User: The target is a bacterial acylphosphatase: MTLNRTLHVLIHGRVQGVGFRAWTHHQAELHGLNGWVRNCRDGSVEALFSGPDALVEAMLKACQQGPRGAVVERVEVVEDPNMADDPNGDAEDEGFRVLPTV

The starting design is an 81-residue minibinder: QIIEYNFKKLKRRFKKMVKIMVKNLPGFPGGRYIIKKYRRRLRILEGIENEEVDEDDLEYYIYIYEEMRDEYEEFLEEISQ

The two are predicted to dock like this:
């Protein structure tokens, strides 16, 4: 991995109840990205994507549209790049996870 | 309740298919790659709480299962040629 990027986003709109988490799981798997996705109680979807810069950018672009039933109004990039937002902390098994609603 | 039950059932069927792949594919070119891919997907599914899955998530995970089944069947056809 020569140039990796970690991108943390909040996805706003009609984005829950439309299969967003499952779609994100599938897309991240196809791109070989690590990270996680979860629903937030405020109605947004929160995700973290980690992997090669170009694939993270492709994932960000895909999130602008989301799965077929979603209406994505805004993708907000969280501006704290130094914080590893991994609820498990020192997880040894990299991969993509679906986390509980917060 | 029905969504939780159906998701539990889906995870069981997914795991069974991955076990079939592990048994049948290692002796063929590309077989270990397919096994690795679907083991990763199984780990993700097994980490999801049954109560956290809504109906649209379930529909998408059914689609993912069907994709796995179709890829396995296509692989078997290719190696039987």
């Amino acid at each position: 991995m020569t140039l990796n990027r970690t991108l943390h986003v909040l996805i706003h709109g009609r984005v829950q109840g439309v299969g967003f988490r499952a779609w994100t799981h599938h897309q991240a798997e196809l791109h070989g990205l690590n990270g996680w996705v979860r629903n937030c109680r405020d109605g947004s979807v929160e995700a973290l994507f980690s992997g090669p810069d170009a694939l993270v950018e492709a994932m960000l672009k895909a999130c602008q549209q989301g799965p077929r039933g979603a209406v994505v109004e805004r993708v907000e990039v969280v501006e704290d790049p130094n914080m590893a937002d991994d609820p498990n902390g020192d997880a040894e098994d990299e991969g993509f996870r679906v986390l509980p609603t917060v | 309740q029905i969504i939780e039950y159906n998701f539990k059932k889906l995870k069981r069927r997914f795991k069974k298919m991955v076990k079939i792949m592990v048994k049948n594919l290692p002796g063929f070119p590309g077989g270990r790659y397919i096994i690795k891919k679907y083991r990763r997907r199984l780990r993700i599914l097994e980490g999801i709480e049954n109560e956290e899955v809504d109906e649209d998530d379930l529909e998408y995970y059914i689609y993912i299962y069907e994709e796995m089944r179709d890829e396995y069947e296509e692989f078997l056809e290719e190696i039987s040629q």

Where do they meet?

Reply: Mainly along a target helix bearing R21, A22, W23, H25, H26 and E29, and the preceding loop at G17 and V18. The binder faces them with helices 2 and 3 and the connecting loop. Every structure and outcome here is computed by a model, with no binding measured. Each trial modifies the incumbent, the best binder so far.

User: What does the first trial do, with R to E at position 41, R to I at 43 and D to G at 54?

Reply: Binder R41 lies against target E29, R43 has no stable partner, and loop residue D54 forms a salt bridge with target R21. The variant underperforms in silico and has no reliable placement. Charge may explain it: an acid arrives near target E29 while another leaves R21.

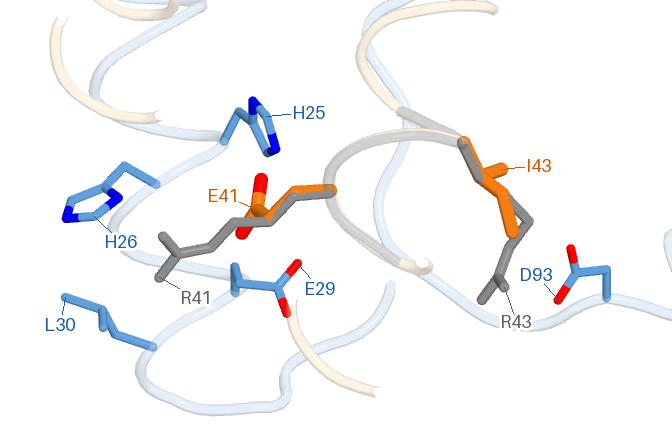
R to E at 41 and R to I at 43 on the earlier pose, near target H26 and E29, with old side chains gray, new ones orange and target residues blue. Here and below, any dashes link polar atoms that lie close in one sampled model; the text counts only contacts that most of the models share.

User: And R to L at position 41, E to Q at 52 and E to D at 67?

Reply: Binder R41 touches target E29, E52 touches P100 and hydrogen-bonds to R21 and T101, and E67 grazes H26. Predicted affinity falls. The model cannot settle on a complex, so contacts offer no explanation.

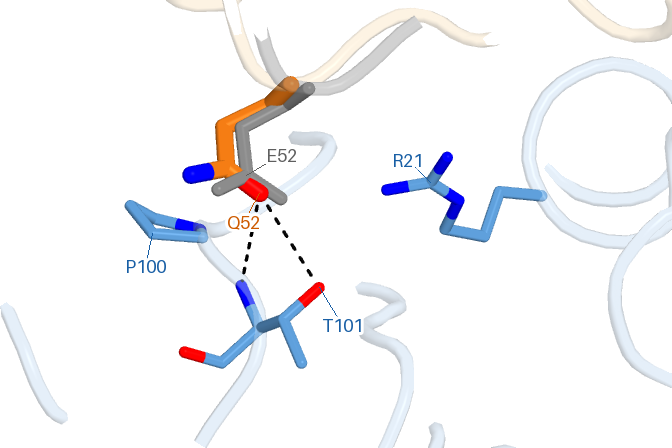
E to Q at 52, with target R21, P100 and T101.

User: What about D to N at position 56, Y to E at 60 and E to I at 67?

Reply: All are in binder helix 3, where D56 meets target G17 and V18, Y60 covers A22, W23 and H26, and E67 brushes H26. The trio is predicted to weaken binding. Docking becomes uncertain, perhaps because glutamate cannot replace a broad aromatic face.

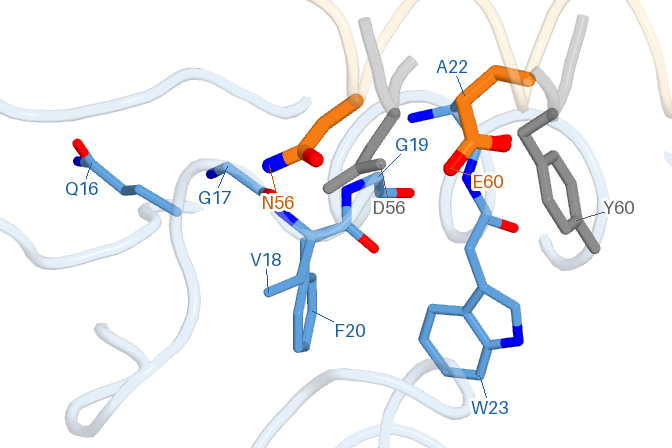
Y to E at 60 and D to N at 56 on the earlier pose, near target G17, V18 and W23.

User: And R to G at position 40, R to D at 43 and Y to K at 61?

Reply: Binder R40 pairs with target E29 and hydrogen-bonds to the L33 backbone, R43 has no regular contact, and Y61 rests on A22 and H25. Predicted affinity decreases, and no clear pose emerges. Glycine may loosen helix 2, and lysine may pack less well than tyrosine.

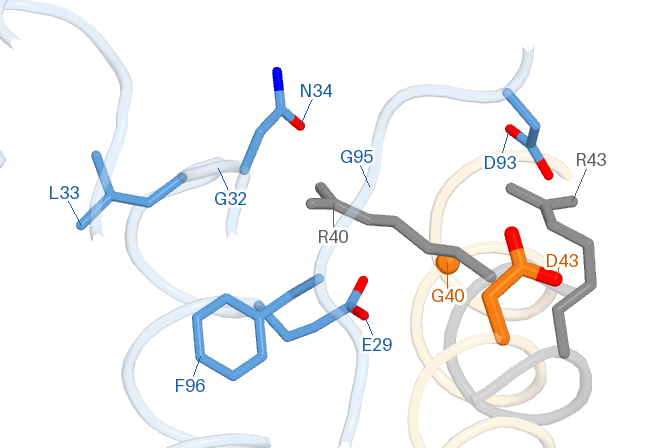
R to G at 40 and R to D at 43 on the earlier pose, near target E29 and L33.

User: How about N to T at position 6, R to I at 40 and R to L at 41?

Reply: Binder N6 is off the interface, while both helix 2 arginines touch target E29, R40 through a salt bridge. This variant outperforms the start in silico and becomes the incumbent.

The binder shifts, setting I40 against target E29 and L30, and L41 against H26. Binder I44 also reaches target H26, D56 pairs with R21, and Y63 meets R68, while D56 leaves V18 and I64 leaves H26. T6 has no steady partner. Nonpolar packing plausibly suits this stretch, but no replacement earns sole credit, and L41 also appears in an earlier losing combination.

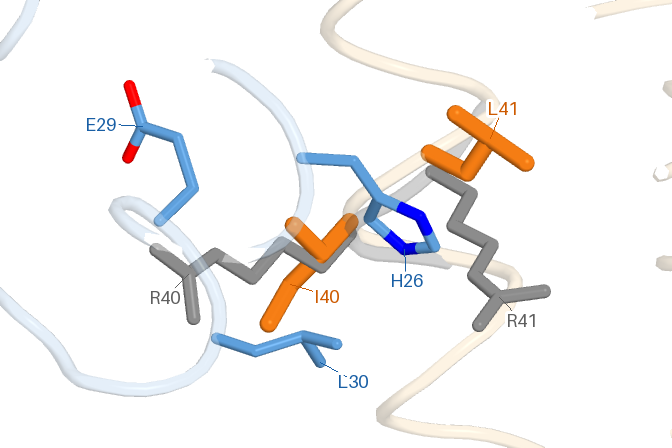
R to I at 40 and R to L at 41, the old binder laid onto the new pose, with target H26, E29 and L30.

User: What follows from L to N at position 41 and Y to D at 63?

Reply: Binder L41 sits on target H26, and Y63 on R68. Predicted affinity falls sharply, with no dependable pose. Aspartate could in principle pair with arginine, but both small polar residues probably give up useful packing surface.

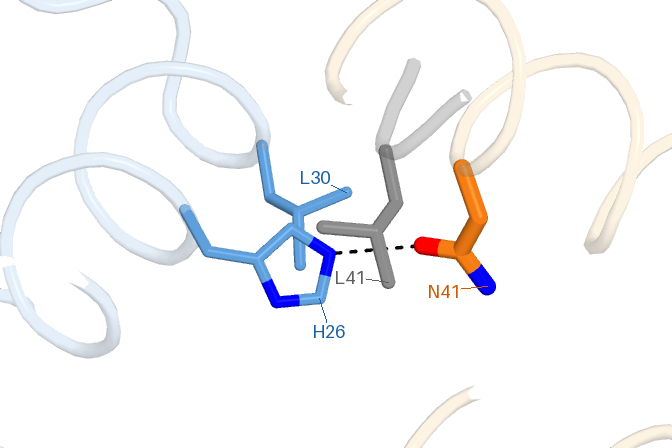
L to N at 41, with target H26 and L30.

User: And L to M at position 41 with Y to L at 60?

Reply: Binder L41 contacts target H26, and Y60 lies over A22 and W23. The pair underperforms badly in silico. Its placement is unresolved, but as both newcomers are hydrophobic, shape may matter as well as greasiness.

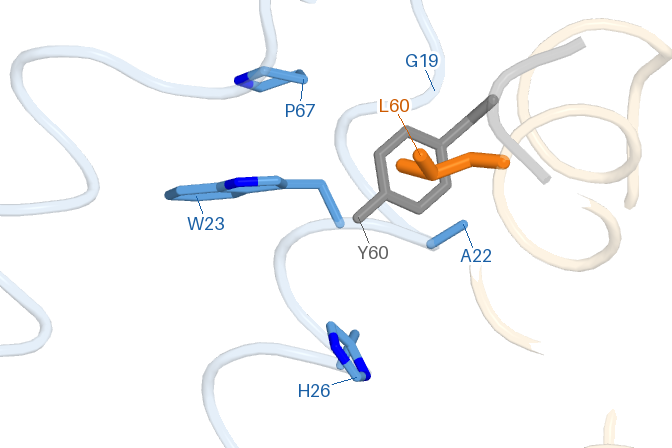
Y to L at 60, with target A22, W23 and H26.

User: What about L to I at position 25 and I to V at 40?

Reply: Binder L25, in helix 1, is outside the interface, and I40 touches target E29 and L30. Predicted affinity is essentially unchanged, so the incumbent stays. V40 keeps those partners and I25 gains none, suggesting that a smaller branched side chain suffices at 40.

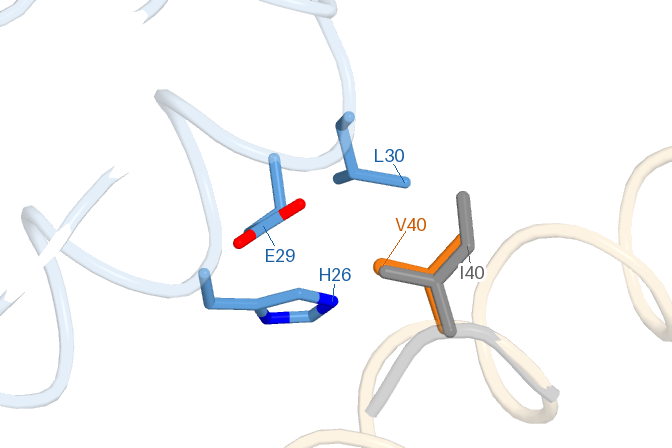
I to V at 40, with target H26, E29 and L30.

User: And I to N at position 40, L to K at 41 and D to I at 57?

Reply: Binder I40 and L41 cover target E29, L30 and H26, while D57 pairs with R21 and touches A22. These replacements are predicted to weaken binding greatly. No convincing complex forms, possibly because a nonpolar patch turns polar just as a salt bridge disappears.

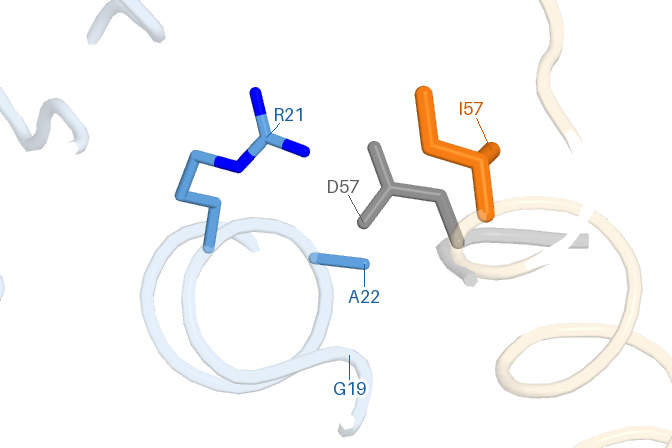
D to I at 57 on the earlier pose, with target G19, R21 and A22.

User: How do I to V at position 40, D to E at 56 and Y to F at 60 fare?

Reply: Binder I40 meets target E29 and L30, D56 holds R21 and the G17 backbone, and Y60 covers A22 and W23. Predicted affinity drops steeply and the pose is uncertain. Since V40 is tolerated earlier, suspicion falls on the longer acid at 56, the missing hydroxyl at 60, or both.

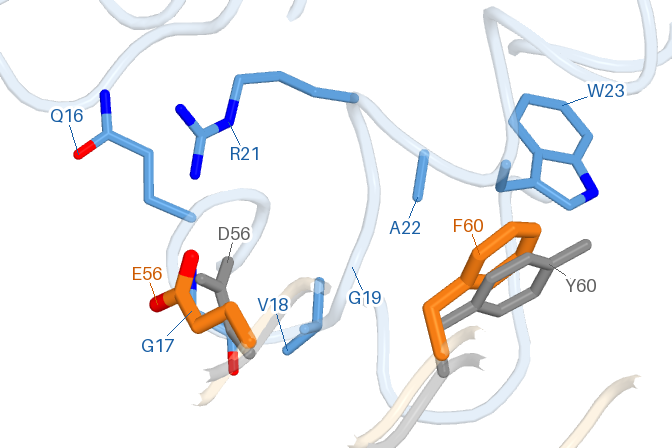
D to E at 56 and Y to F at 60 on the earlier pose, near target G17, R21 and W23.

User: What about K to W at position 37, I to R at 44 and Y to V at 60?

Reply: In binder helix 2, K37 touches target L30 and I44 nestles against H25, H26 and E29. Y60 rests on target A22 and W23. The variant underperforms by a wide margin in silico, lacking a credible pose. Bulkier residues may crowd helix 2 while valine leaves a gap.

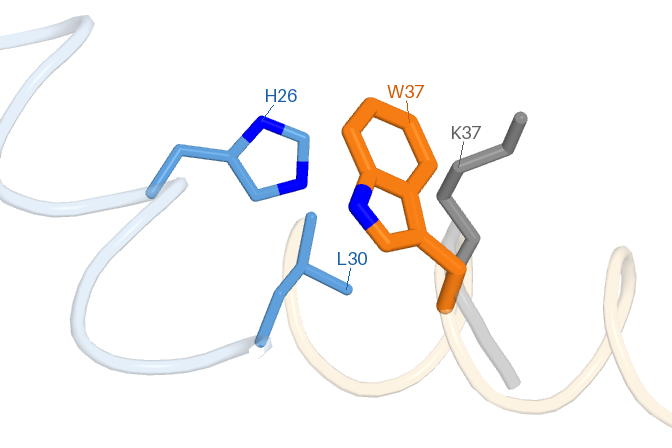
K to W at 37 on the earlier pose, with target H26 and L30.

User: And K to L at position 37 with L to M at 41?

Reply: Binder K37 leans on target L30, and L41 on H26. Predicted affinity decreases markedly, with no trustworthy placement. Both variants with M41 lose heavily, hinting that branched leucine fits better, though methionine is never tested alone.

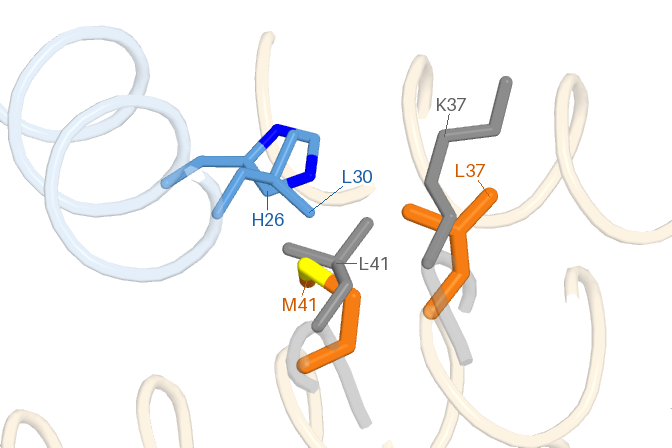
K to L at 37 and L to M at 41, with target H26 and L30.

User: What of D to Q at position 54, D to E at 57 and Y to N at 61?

Reply: Both binder aspartates pair with target R21, and D57 and Y61 touch A22. Together the replacements are predicted to weaken binding severely. The pose is undetermined; lost charge, altered reach and a missing ring could each contribute.

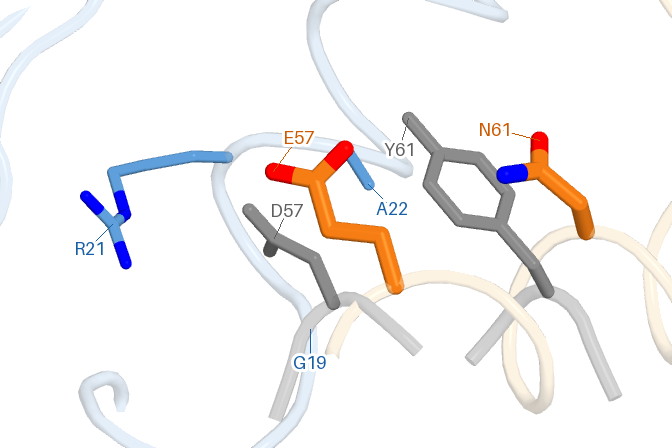
D to E at 57 and Y to N at 61, with target R21 and A22.

User: And I to G at position 44, D to L at 56 and Y to R at 63?

Reply: Binder I44 contacts target H25, H26 and E29, D56 engages G17 and R21, and Y63 lies along R68. Predicted affinity falls a long way. The model finds no firm arrangement, plausibly because packing and a salt bridge vanish while arginine faces arginine.

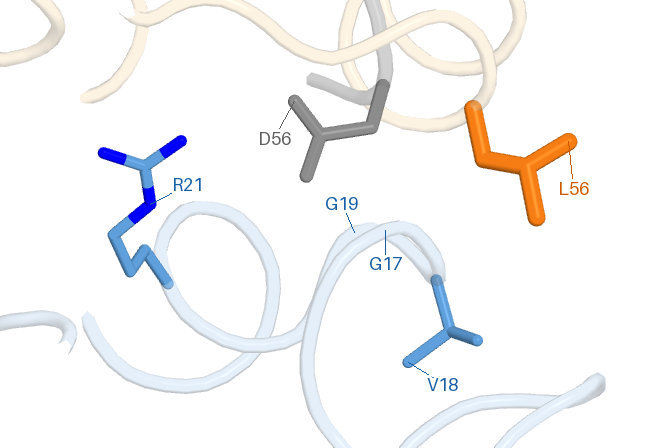
D to L at 56, with target G17, V18, G19 and R21.

User: How about D to S at position 57 and Y to H at 60?

Reply: Binder D57 pairs with target R21, and both residues touch A22, with Y60 extending to W23. In silico, the pair underperforms heavily, and docking is ambiguous. Serine lacks the charge, and histidine's smaller, more polar ring may cover this surface poorly.

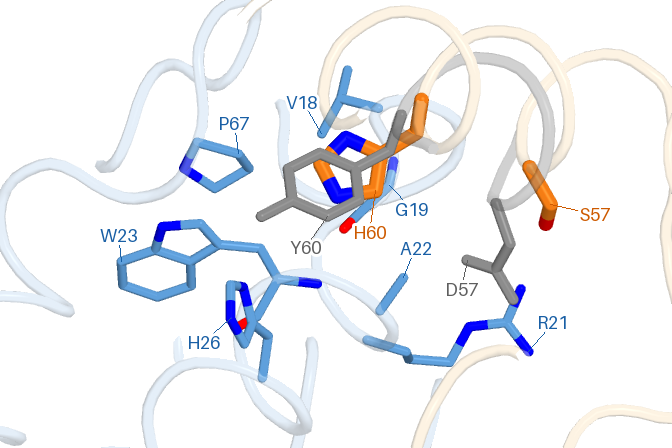
Y to H at 60 and D to S at 57 on the earlier pose, near target R21, A22 and W23.

User: And K to G at position 37, D to K at 56 and Y to E at 60?

Reply: Binder K37 touches target L30, D56 holds G17 and R21, and Y60 covers A22 and W23. There is a large decrease in predicted affinity, without a settled pose. Lysine may repel target R21, compounding the lost packing.

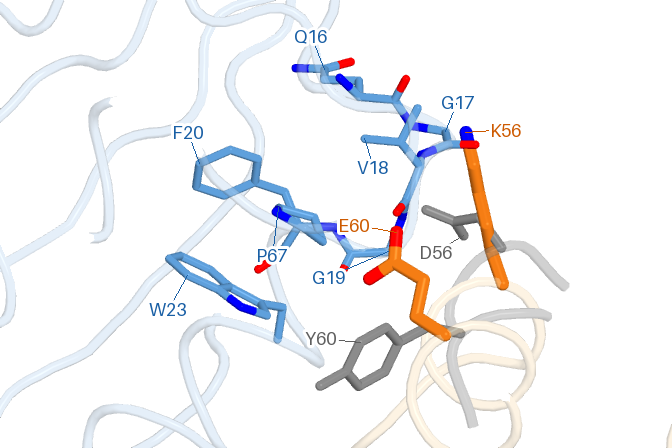
Y to E at 60 and D to K at 56 on the earlier pose, near target G17, V18 and W23.

User: What about F to Y at position 14 and E to Q at 59?

Reply: Neither binder residue, F14 in helix 1 or E59 in helix 3, has a steady target contact. Predicted affinity rises substantially, making this the incumbent. The new residues have no steady partners either, but binder D54 now packs against target R21, and D56 touches V18 and hydrogen-bonds to its backbone. The effect seems indirect. Removing a charge near the binder's aspartates might help position them, but the contacts do not establish a cause.

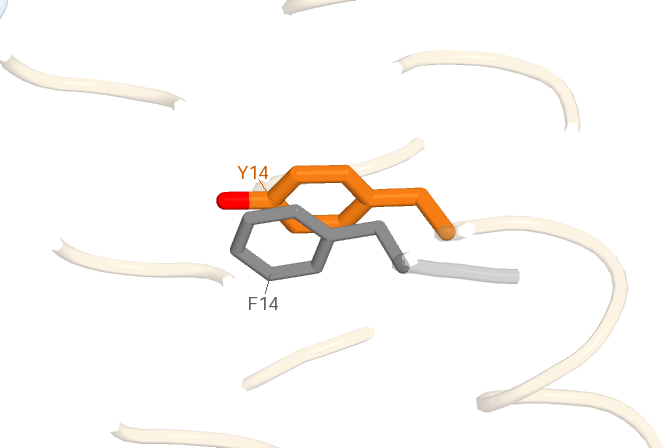
F to Y at 14, with no target residue close enough to draw.

User: And R to K at position 12 with D to L at 54?

Reply: Binder R12, in helix 1, is off the interface, while D54 packs and pairs with target R21. Predicted affinity decreases. K12 stays uninvolved, and L54 only skims target R21. Binder D56 loses its packing on target V18 and G19 and its hydrogen bond to V18, though the binder's K37 backbone gains one to H26. Losing the salt bridge probably loosens this end.

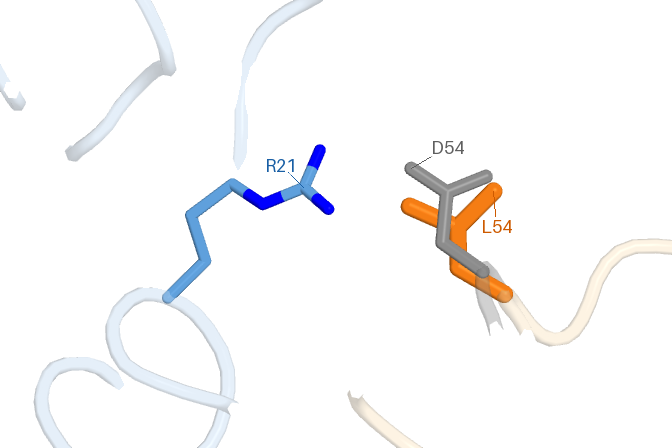
D to L at 54, with target R21.

User: And F to L at position 7, G to A at 31 and D to L at 54?

Reply: Binder F7 and G31, in helices 1 and 2, have no regular partners, and D54 pairs with target R21. This set is predicted to weaken binding considerably. L7 and A31 remain off the interface. L54 packs on target R21 but cannot pair with its charge, and binder D57 loses its packing on R21 and its hydrogen bond to the A22 backbone. Both L54 variants lose, suggesting the charge matters; the deeper loss here may reflect the other replacements disturbing the fold.

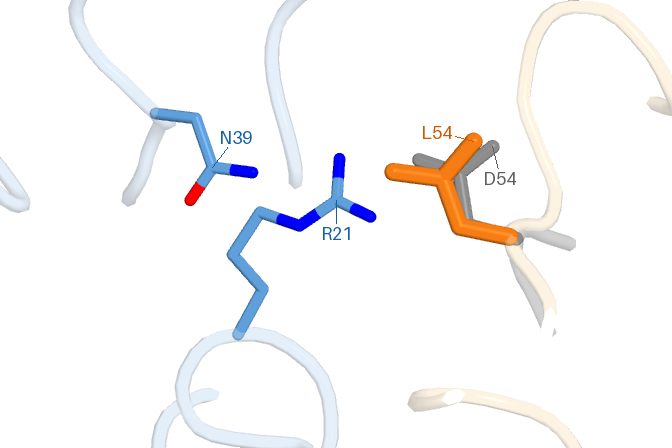
D to L at 54, with target R21 and N39.

User: Which design comes out best overall?

Reply: The one carrying N to T at position 6, F to Y at 14, R to I at 40, R to L at 41 and E to Q at 59. It far outperforms the start in silico, with a confidently modelled interface.

Its sequence is: QIIEYTFKKLKRRYKKMVKIMVKNLPGFPGGRYIIKKYRILLRILEGIENEEVDEDDLQYYIYIYEEMRDEYEEFLEEISQ

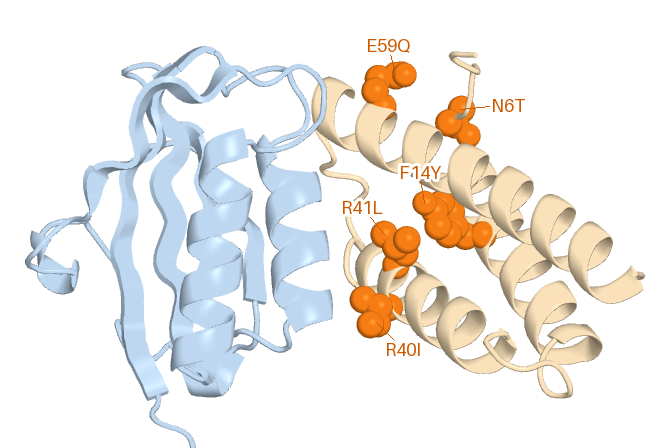
The final complex, target pale blue and binder pale orange, with side chains that differ from the start as orange spheres.

User: What does this target want from a binder?

Reply: The predictions favor short acids at binder positions 54, 56 and 57 around target R21, with D56 also hydrogen-bonding to the V18 and G19 backbone. They favor branched nonpolar residues along helix 2: isoleucine or valine at 40 against target E29 and L30, leucine at 41 against H26, and isoleucine at 44 against H25, H26 and E29. Binder R43 adds a salt bridge to target E29.

Tyrosines complete the modelled interface. Binder Y60 covers target A22 and W23 and hydrogen-bonds to H26, Y61 rests on A22, and Y63 packs and hydrogen-bonds with R68. Away from the contacts, Y14 and Q59 are worth keeping together.

The predictions argue against neutralizing, reversing or lengthening the acids, putting polar residues or glycine in the nonpolar patch, and replacing K37 or the interface tyrosines, especially Y60. Because replacements always come in groups, these preferences are firmer as a pattern than at any single position.